# Fitting a helical minibinder to a DUF4252 protein

The surface covered by this 66-residue minibinder was one face of a β-sheet, with its flanking helices and loops, on a DUF4252 domain-containing protein from Winogradskyella sediminis. Two binder helices lay across it. All structures and outcomes here were computed, and no affinity measurement backs them.

Target sequence: MIQSIKKSIVVLLLVTAFTSCNQGPTLQTYYVDNELKPGFASFDVPTSFINVEKVDLTEEQEEAYNSVDKLNVLTFMTEDTNAEEYKLELAKVNTILKDSKYEELIRGGNPKDGKFVVKFLGDLDNVDELILFGHAKNRGFIIARVLGDDMNANKLISLSSVLEKADFDENQLNGLTDFFK

Starting binder: DDDDDDDDDDNDLVFQFLRAIQSFLDALATGGGNEDVIRALIYLLMSLLMIIRERLLERLRRRRQQ

Co-folded model of the target and the binder:
Amino acid sequence: MIQSIKKSIVVLLLVTAFTSCNQGPTLQTYYVDNELKPGFASFDVPTSFINVEKVDLTEEQEEAYNSVDKLNVLTFMTEDTNAEEYKLELAKVNTILKDSKYEELIRGGNPKDGKFVVKFLGDLDNVDELILFGHAKNRGFIIARVLGDDMNANKLISLSSVLEKADFDENQLNGLTDFFK
Amino acid sequence: DDDDDDDDDDNDLVFQFLRAIQSFLDALATGGGNEDVIRALIYLLMSLLMIIRERLLERLRRRRQQ
Repeated sequence: MIQSIKKSIVVLLLVTAFTSCNQGPTLQTYYVDNELKPGFASFDVPTSFINVEKVDLTEEQEEAYNSVDKLNVLTFMTEDTNAEEYKLELAKVNTILKDSKYEELIRGGNPKDGKFVVKFLGDLDNVDELILFGHAKNRGFIIARVLGDDMNANKLISLSSVLEKADFDENQLNGLTDFFK
Repeated sequence: DDDDDDDDDDNDLVFQFLRAIQSFLDALATGGGNEDVIRALIYLLMSLLMIIRERLLERLRRRRQQ
């Protein structure tokens, strides 16, 4: 009897491991699975690259700026030889985003010009990720994720004002392009 | 054809955002160089934060009414 209980515990642990492996993909697992495949490109843009030294920020704006760590980007670009793969990958991303944990803020576009959807994970007081999925006919798609710590709706609203004030000149652009080299 | 409603401002921002996405993907597709891609990405991020501002404000406003 005791030996049968130990065997049952081992079987239960194995079943639990299989159920964890059977969870559907997320945007994070999709990124990891695809970032090195042909047609895909990935990169991170740290928010520290956005220079705000010359901008007078309120305390709220500084907290908003500091809450964002980076923009995580995954792209898939279409070529003559990968149109079927593009359609399959587009469908995979759409399926991932149907999960109810992804809360929709806005969507737009049309089949001719391209479409986008903006979603977030979490709630208005605790935003875990802000997400853009956008695609254009015969070009490809982008998945951009705004990642950080202690983000929320009010901070994201304040952040739009911070970025409007930031001056993106050629010197800042050259620093960013060197980073992506 | 000349109707200027308050809804037109929201439609303009959505249209601008769609163009920002298209410009970024076009920069990648044409191989215009890393500079063009990064410029388009920064514009896209700025446009993203602008179009969600009204949606976030509306969500916060509706939460207060409940």

Every edit was made in the binder, and each mutant was compared with its parent, the best design up to that point.

## The two ends of the sheet

Changing leucine 56 to isoleucine left predicted affinity about level, so the parent stayed. Both isomers, sitting late in the second helix, touched target Leu105, Ala153, Leu156 and Ile157, which suggested that this patch accepted either branching pattern.

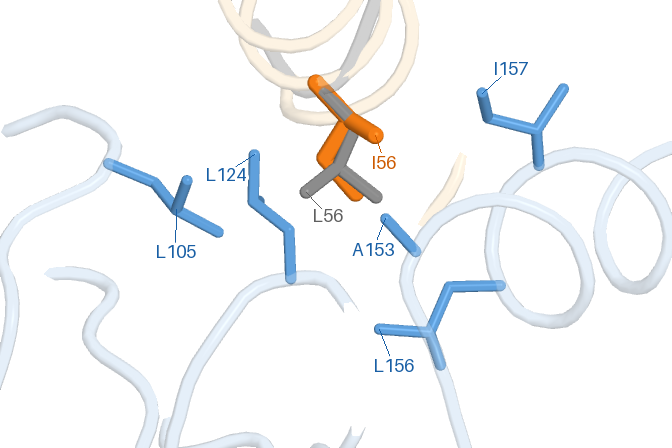
Leucine 56 to isoleucine, with the old side chain in gray, the new one in orange, and target Leu105, Ala153, Leu156 and Ile157 in blue. In every panel, a dashed line is a polar contact in that particular model; the text counts only contacts that most of the models share.

With leucine 56 to glutamine, predicted affinity fell sharply. Binder Gln56 hydrogen-bonded to target Asn154 and still touched Ile157, but let go of Leu105, Ala153 and Leu156. An amide is costly to strip of water, and the new bond probably could not repay the lost hydrophobic packing.

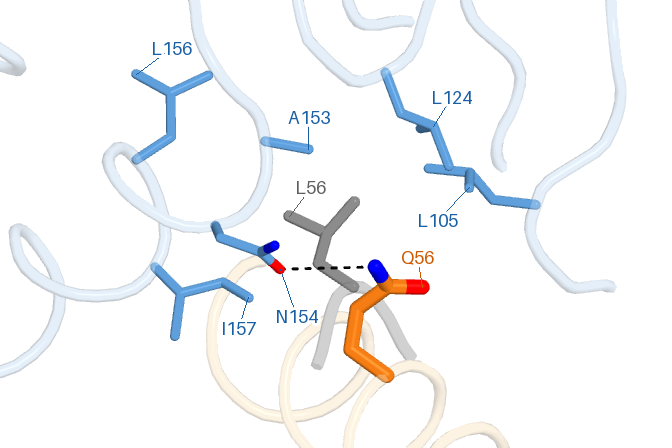
Leucine 56 to glutamine, among target Leu105, Ala153, Asn154, Leu156 and Ile157.

Isoleucine 21 to arginine, in the first helix, brought a large predicted loss. The isoleucine had rested on target Phe116, Leu132 and Gly134, whereas the arginine hydrogen-bonded to the backbone of target Asp113 instead. The long, charged side chain apparently left a nonpolar part of the sheet poorly covered.

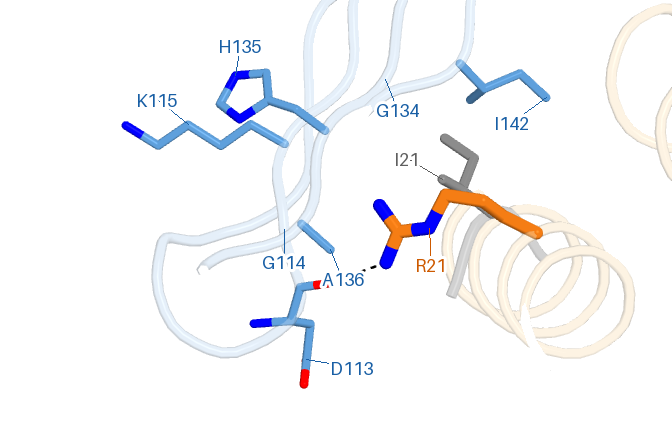
Isoleucine 21 to arginine, near target Asp113, Gly114, Gly134 and His135.

Isoleucine 52 to valine ranked higher, and this mutant became the parent. Both side chains reached from the second helix to target Leu105 and Leu130, and some packing elsewhere disappeared, so the contacts did not explain the gain. Valine, shorter by one carbon, may simply have fitted with less strain.

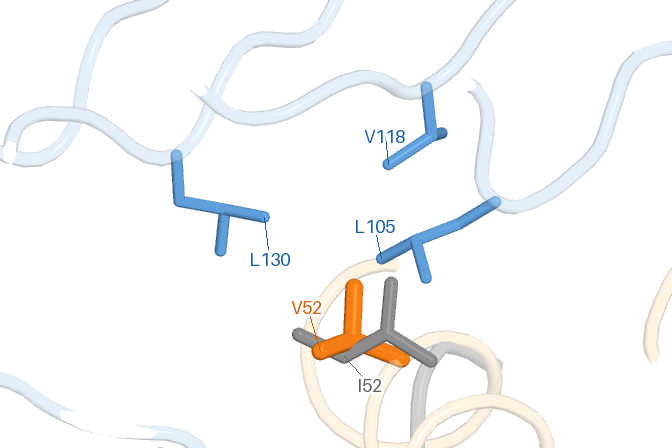
Isoleucine 52 to valine, beside target Leu105, Val118 and Leu130.

## The central face and its borders

Combining alanine 29 to glycine, leucine 48 to phenylalanine and leucine 49 to methionine made no real difference to predicted binding, and the edits were dropped. Binder Gly29 only grazed target Arg139, where the alanine had packed. Midway along the second helix, binder Phe48 added target Leu130 and Ile131, and binder Met49 also reached Leu130. Losses elsewhere, including binder Val52 against target Leu105, may have offset these additions.

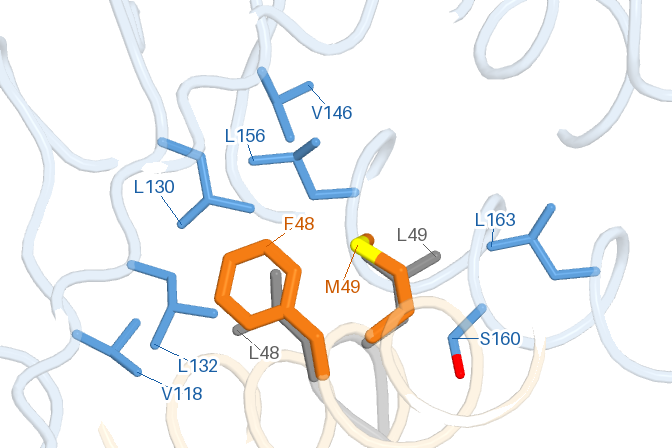
Leucine 48 to phenylalanine and leucine 49 to methionine, with target Val118, Leu130, Leu132, Ser160 and Leu163.

Leucine 41 to lysine, methionine 50 to glutamate and valine 52 to phenylalanine were together predicted to impair binding severely. In the parent, Leu41 had touched target Phe43, Met50 had brushed target Ser160, and Val52 had met target Leu105 and Leu130. The mutant could not be placed reliably, so its contacts were unknown. A charge against the sheet or an oversized ring at 52 could have been responsible, but neither was tested alone.

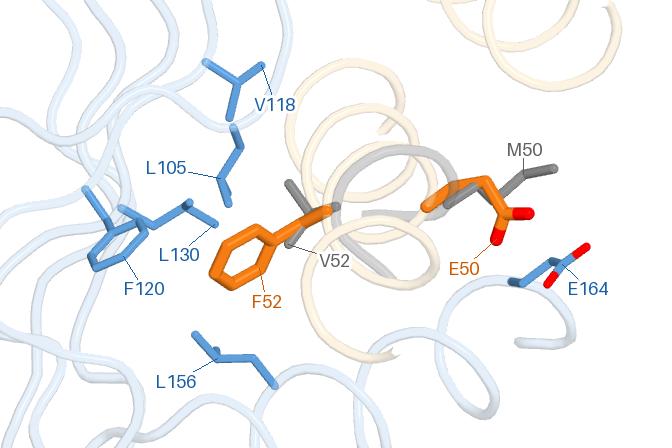
Valine 52 to phenylalanine and methionine 50 to glutamate, with target Leu105, Phe120, Leu130 and Glu164.

Arginine 55 to alanine ranked alongside the parent and was not kept. The alanine held on to target Leu105 but no longer reached Ile106. The arginine had formed no salt bridge with the target, which may be why its charge seemed dispensable.

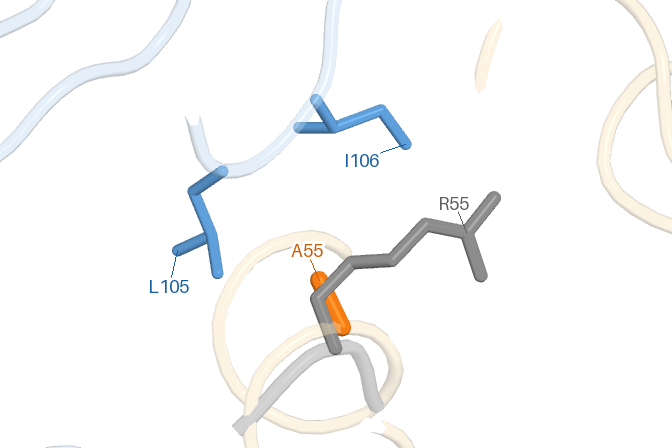
Arginine 55 to alanine, next to target Leu105 and Ile106.

With phenylalanine 17 to leucine, leucine 28 to isoleucine and leucine 45 to tyrosine, predicted affinity rose, and all three edits passed into the new parent. Binder Leu45 had touched only target Leu71, while the tyrosine's broad ring also reached Phe49, Ile50 and Leu163. In the first helix, binder Leu17 kept target Phe116 and Leu132 but lost Val118, and binder Ile28 kept target Met77 while trading Thr75 for Phe43. Better filling around position 45 was a plausible cause, though no mutant isolated it.

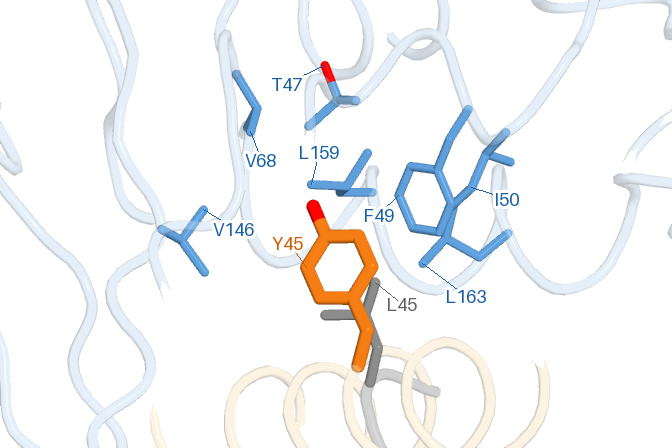
Leucine 45 to tyrosine, among target Phe49, Ile50, Val68 and Leu163.

On its own, leucine 49 to methionine was predicted to be neutral, and the leucine stayed. The flexible methionine retained target Leu159, Ser160 and Leu163 and extended to Leu130 and Leu156. Binder Leu48 meanwhile lost target Leu130, so some of the packing seemed merely to have changed hands.

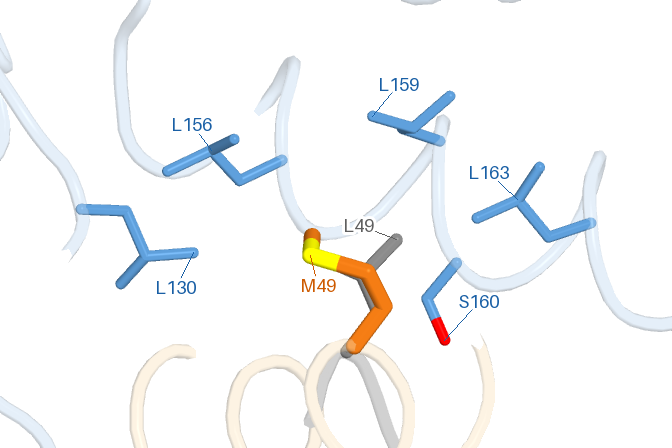
Leucine 49 to methionine, with target Leu130, Leu156, Leu159, Ser160 and Leu163.

Leucine 48 to phenylalanine alone scarcely moved the ranking and was also left behind. The ring added target Ile131 to the leucine's contacts with target Val118, Leu130 and Leu132. Leucine probably covered this stretch of sheet well enough already.

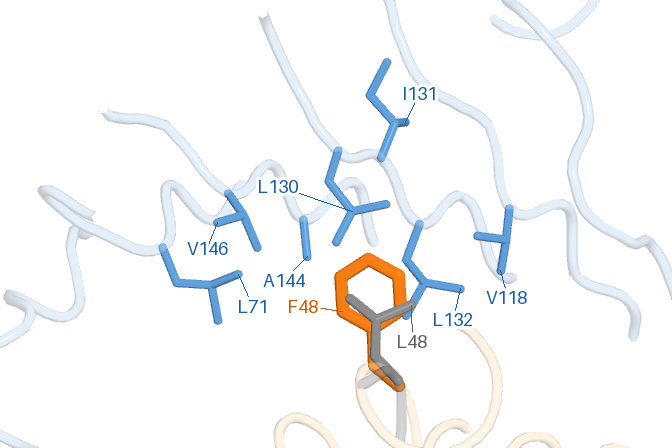
Leucine 48 to phenylalanine, over target Val118, Leu130, Ile131 and Leu132.

## The sheet's edge loop and the target's C-terminal helix

A mutant carrying leucine 17 to glutamine, leucine 18 to phenylalanine and leucine 44 to glutamine ranked far lower. Both glutamines still lay against target Leu132, as the leucines had, and binder Phe18 kept target Gly114 and Phe116 but lost Gly109 and Lys115. Burying polar amides on a hydrophobic strand was a likely cost, although the ring's share could not be separated.

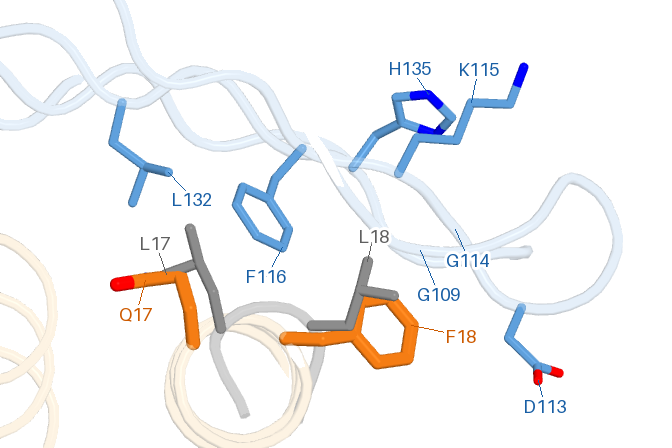
Leucine 18 to phenylalanine and leucine 17 to glutamine, near target Gly109, Gly114, Phe116 and Leu132.

Isoleucine 38 to glycine, leucine 44 to asparagine and isoleucine 51 to glycine were expected to hurt badly as a set. Binder Ile38 had nestled among target Leu173, Leu176, Thr177 and Phe180, binder Leu44 had covered target Leu132, and binder Ile51 had met target Ile106 and Phe116. Their replacements made only glancing contact. Besides removing that packing, the glycines may have destabilized the second helix.

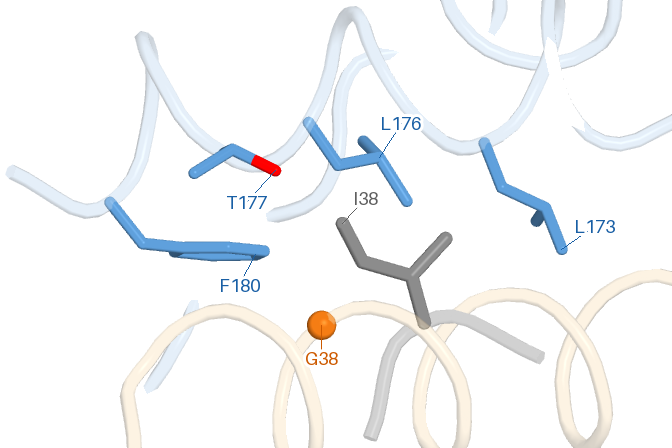
Isoleucine 38 to glycine, facing target Leu173, Leu176, Thr177 and Phe180.

Leucine 18 to glutamine, arginine 39 to aspartate and leucine 49 to methionine gave neither a predicted gain nor a loss, so the parent stood. Binder Gln18 covered less of the target loop but hydrogen-bonded to its backbone at Asp113. Binder Asp39 gave up the arginine's contact with target Leu173 and sat near the similarly charged target Glu170. Binder Met49 again extended to target Leu130 and Leu156. These effects may have been small, or may have cancelled.

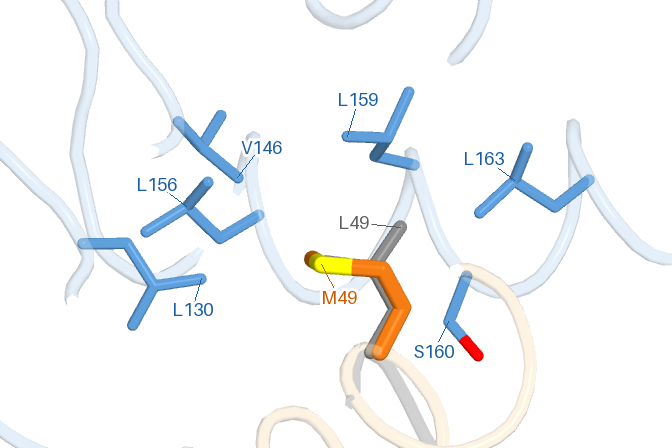
Leucine 49 to methionine, surrounded by target Leu130, Val146, Leu156, Leu159 and Leu163.

For leucine 18 to lysine, aspartate 26 to tyrosine and leucine 56 to isoleucine, the result was a predicted loss. Binder Lys18 exchanged its packing on the loop for a salt bridge to target Asp113, while binder Tyr26 forfeited the aspartate's salt bridge to target Arg139. Binder Ile56 slipped off target Leu105. Since that edit had been neutral in the starting design, the other two were the likelier causes.

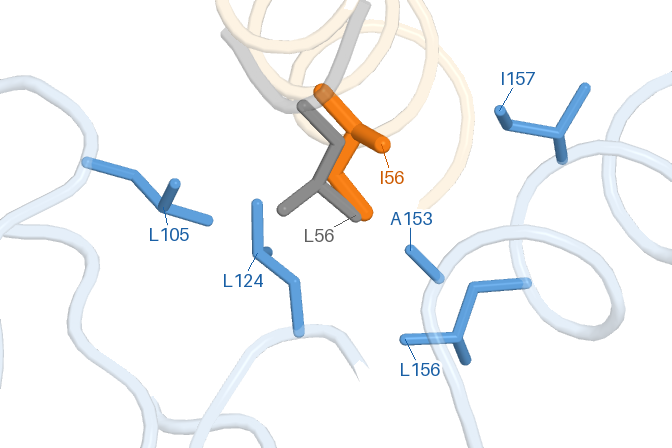
Leucine 56 to isoleucine, with target Leu105, Leu124, Ala153, Leu156 and Ile157.

## Between the sheet and the flanking helix

Leucine 17 to phenylalanine, leucine 48 to phenylalanine and leucine 49 to valine left predicted affinity essentially unchanged and were not carried forward. Binder Phe17 regained target Val118, binder Phe48 added target Ile131, and binder Val49 preserved contact with target Leu159, Ser160 and Leu163. These sites appeared to allow some variation in nonpolar bulk.

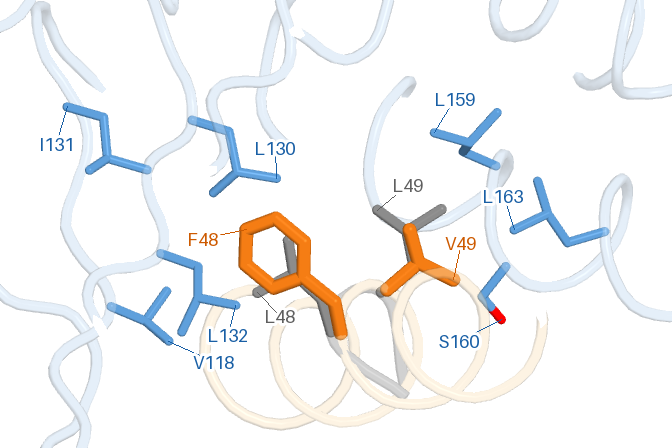
Leucine 48 to phenylalanine and leucine 49 to valine, with target Val118, Ile131, Leu132, Leu159 and Leu163.

The combination of leucine 17 to tyrosine, leucine 49 to histidine and leucine 57 to methionine ranked lower. Binder Tyr17 still touched target Phe116 and Leu132, and binder Met57 still touched target Ile157. Binder His49 kept target Leu159 and Leu163 but lost Ser160. With these contacts so little altered, added polarity at 17 or 49 was a reasonable but unproven explanation.

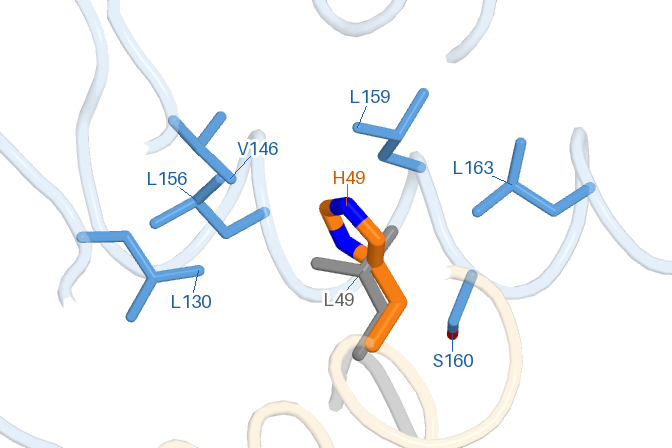
Leucine 49 to histidine, near target Leu156, Leu159, Ser160 and Leu163.

## What this surface wants from a binder

The best design overall carried phenylalanine 17 to leucine, leucine 28 to isoleucine, leucine 45 to tyrosine and isoleucine 52 to valine. It ranked higher than the starting binder, and its interface was modelled with confidence.

Final binder: DDDDDDDDDDNDLVFQLLRAIQSFLDAIATGGGNEDVIRALIYLYMSLLMIVRERLLERLRRRRQQ

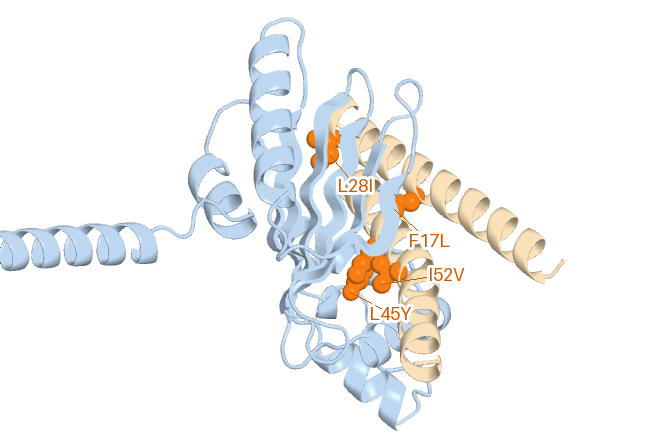
The whole final complex, with the target in pale blue, the binder in pale orange, and side chains that differ from the start as orange spheres.

The predictions favored a continuous nonpolar face across both binder helices. That meant leucine or phenylalanine at 17 and 48, with Ile21, Leu44 and Ile51, over the target's sheet around Phe116 and Leu132. Against the target's helices, it meant binder Ile38, leucine, methionine or valine at 49, and leucine or isoleucine at 56. Preferred size depended on the site: compact valine was favored at 52, while the larger Tyr45 was favored in company with Leu17 and Ile28. At the rim, the best design kept Asp26 paired with target Arg139, whereas binder Arg55 could be trimmed at no predicted cost.

The predictions argued most directly against arginine at 21 and glutamine at 56. Combined edits also cautioned against polar side chains at 17, 41, 44 and 49, glycine at 38 and 51, a bulky ring at 52, and lysine at 18 together with tyrosine at 26. Across this surface, they favored keeping well-fitted hydrophobic packing over trading it for a new hydrogen bond or salt bridge.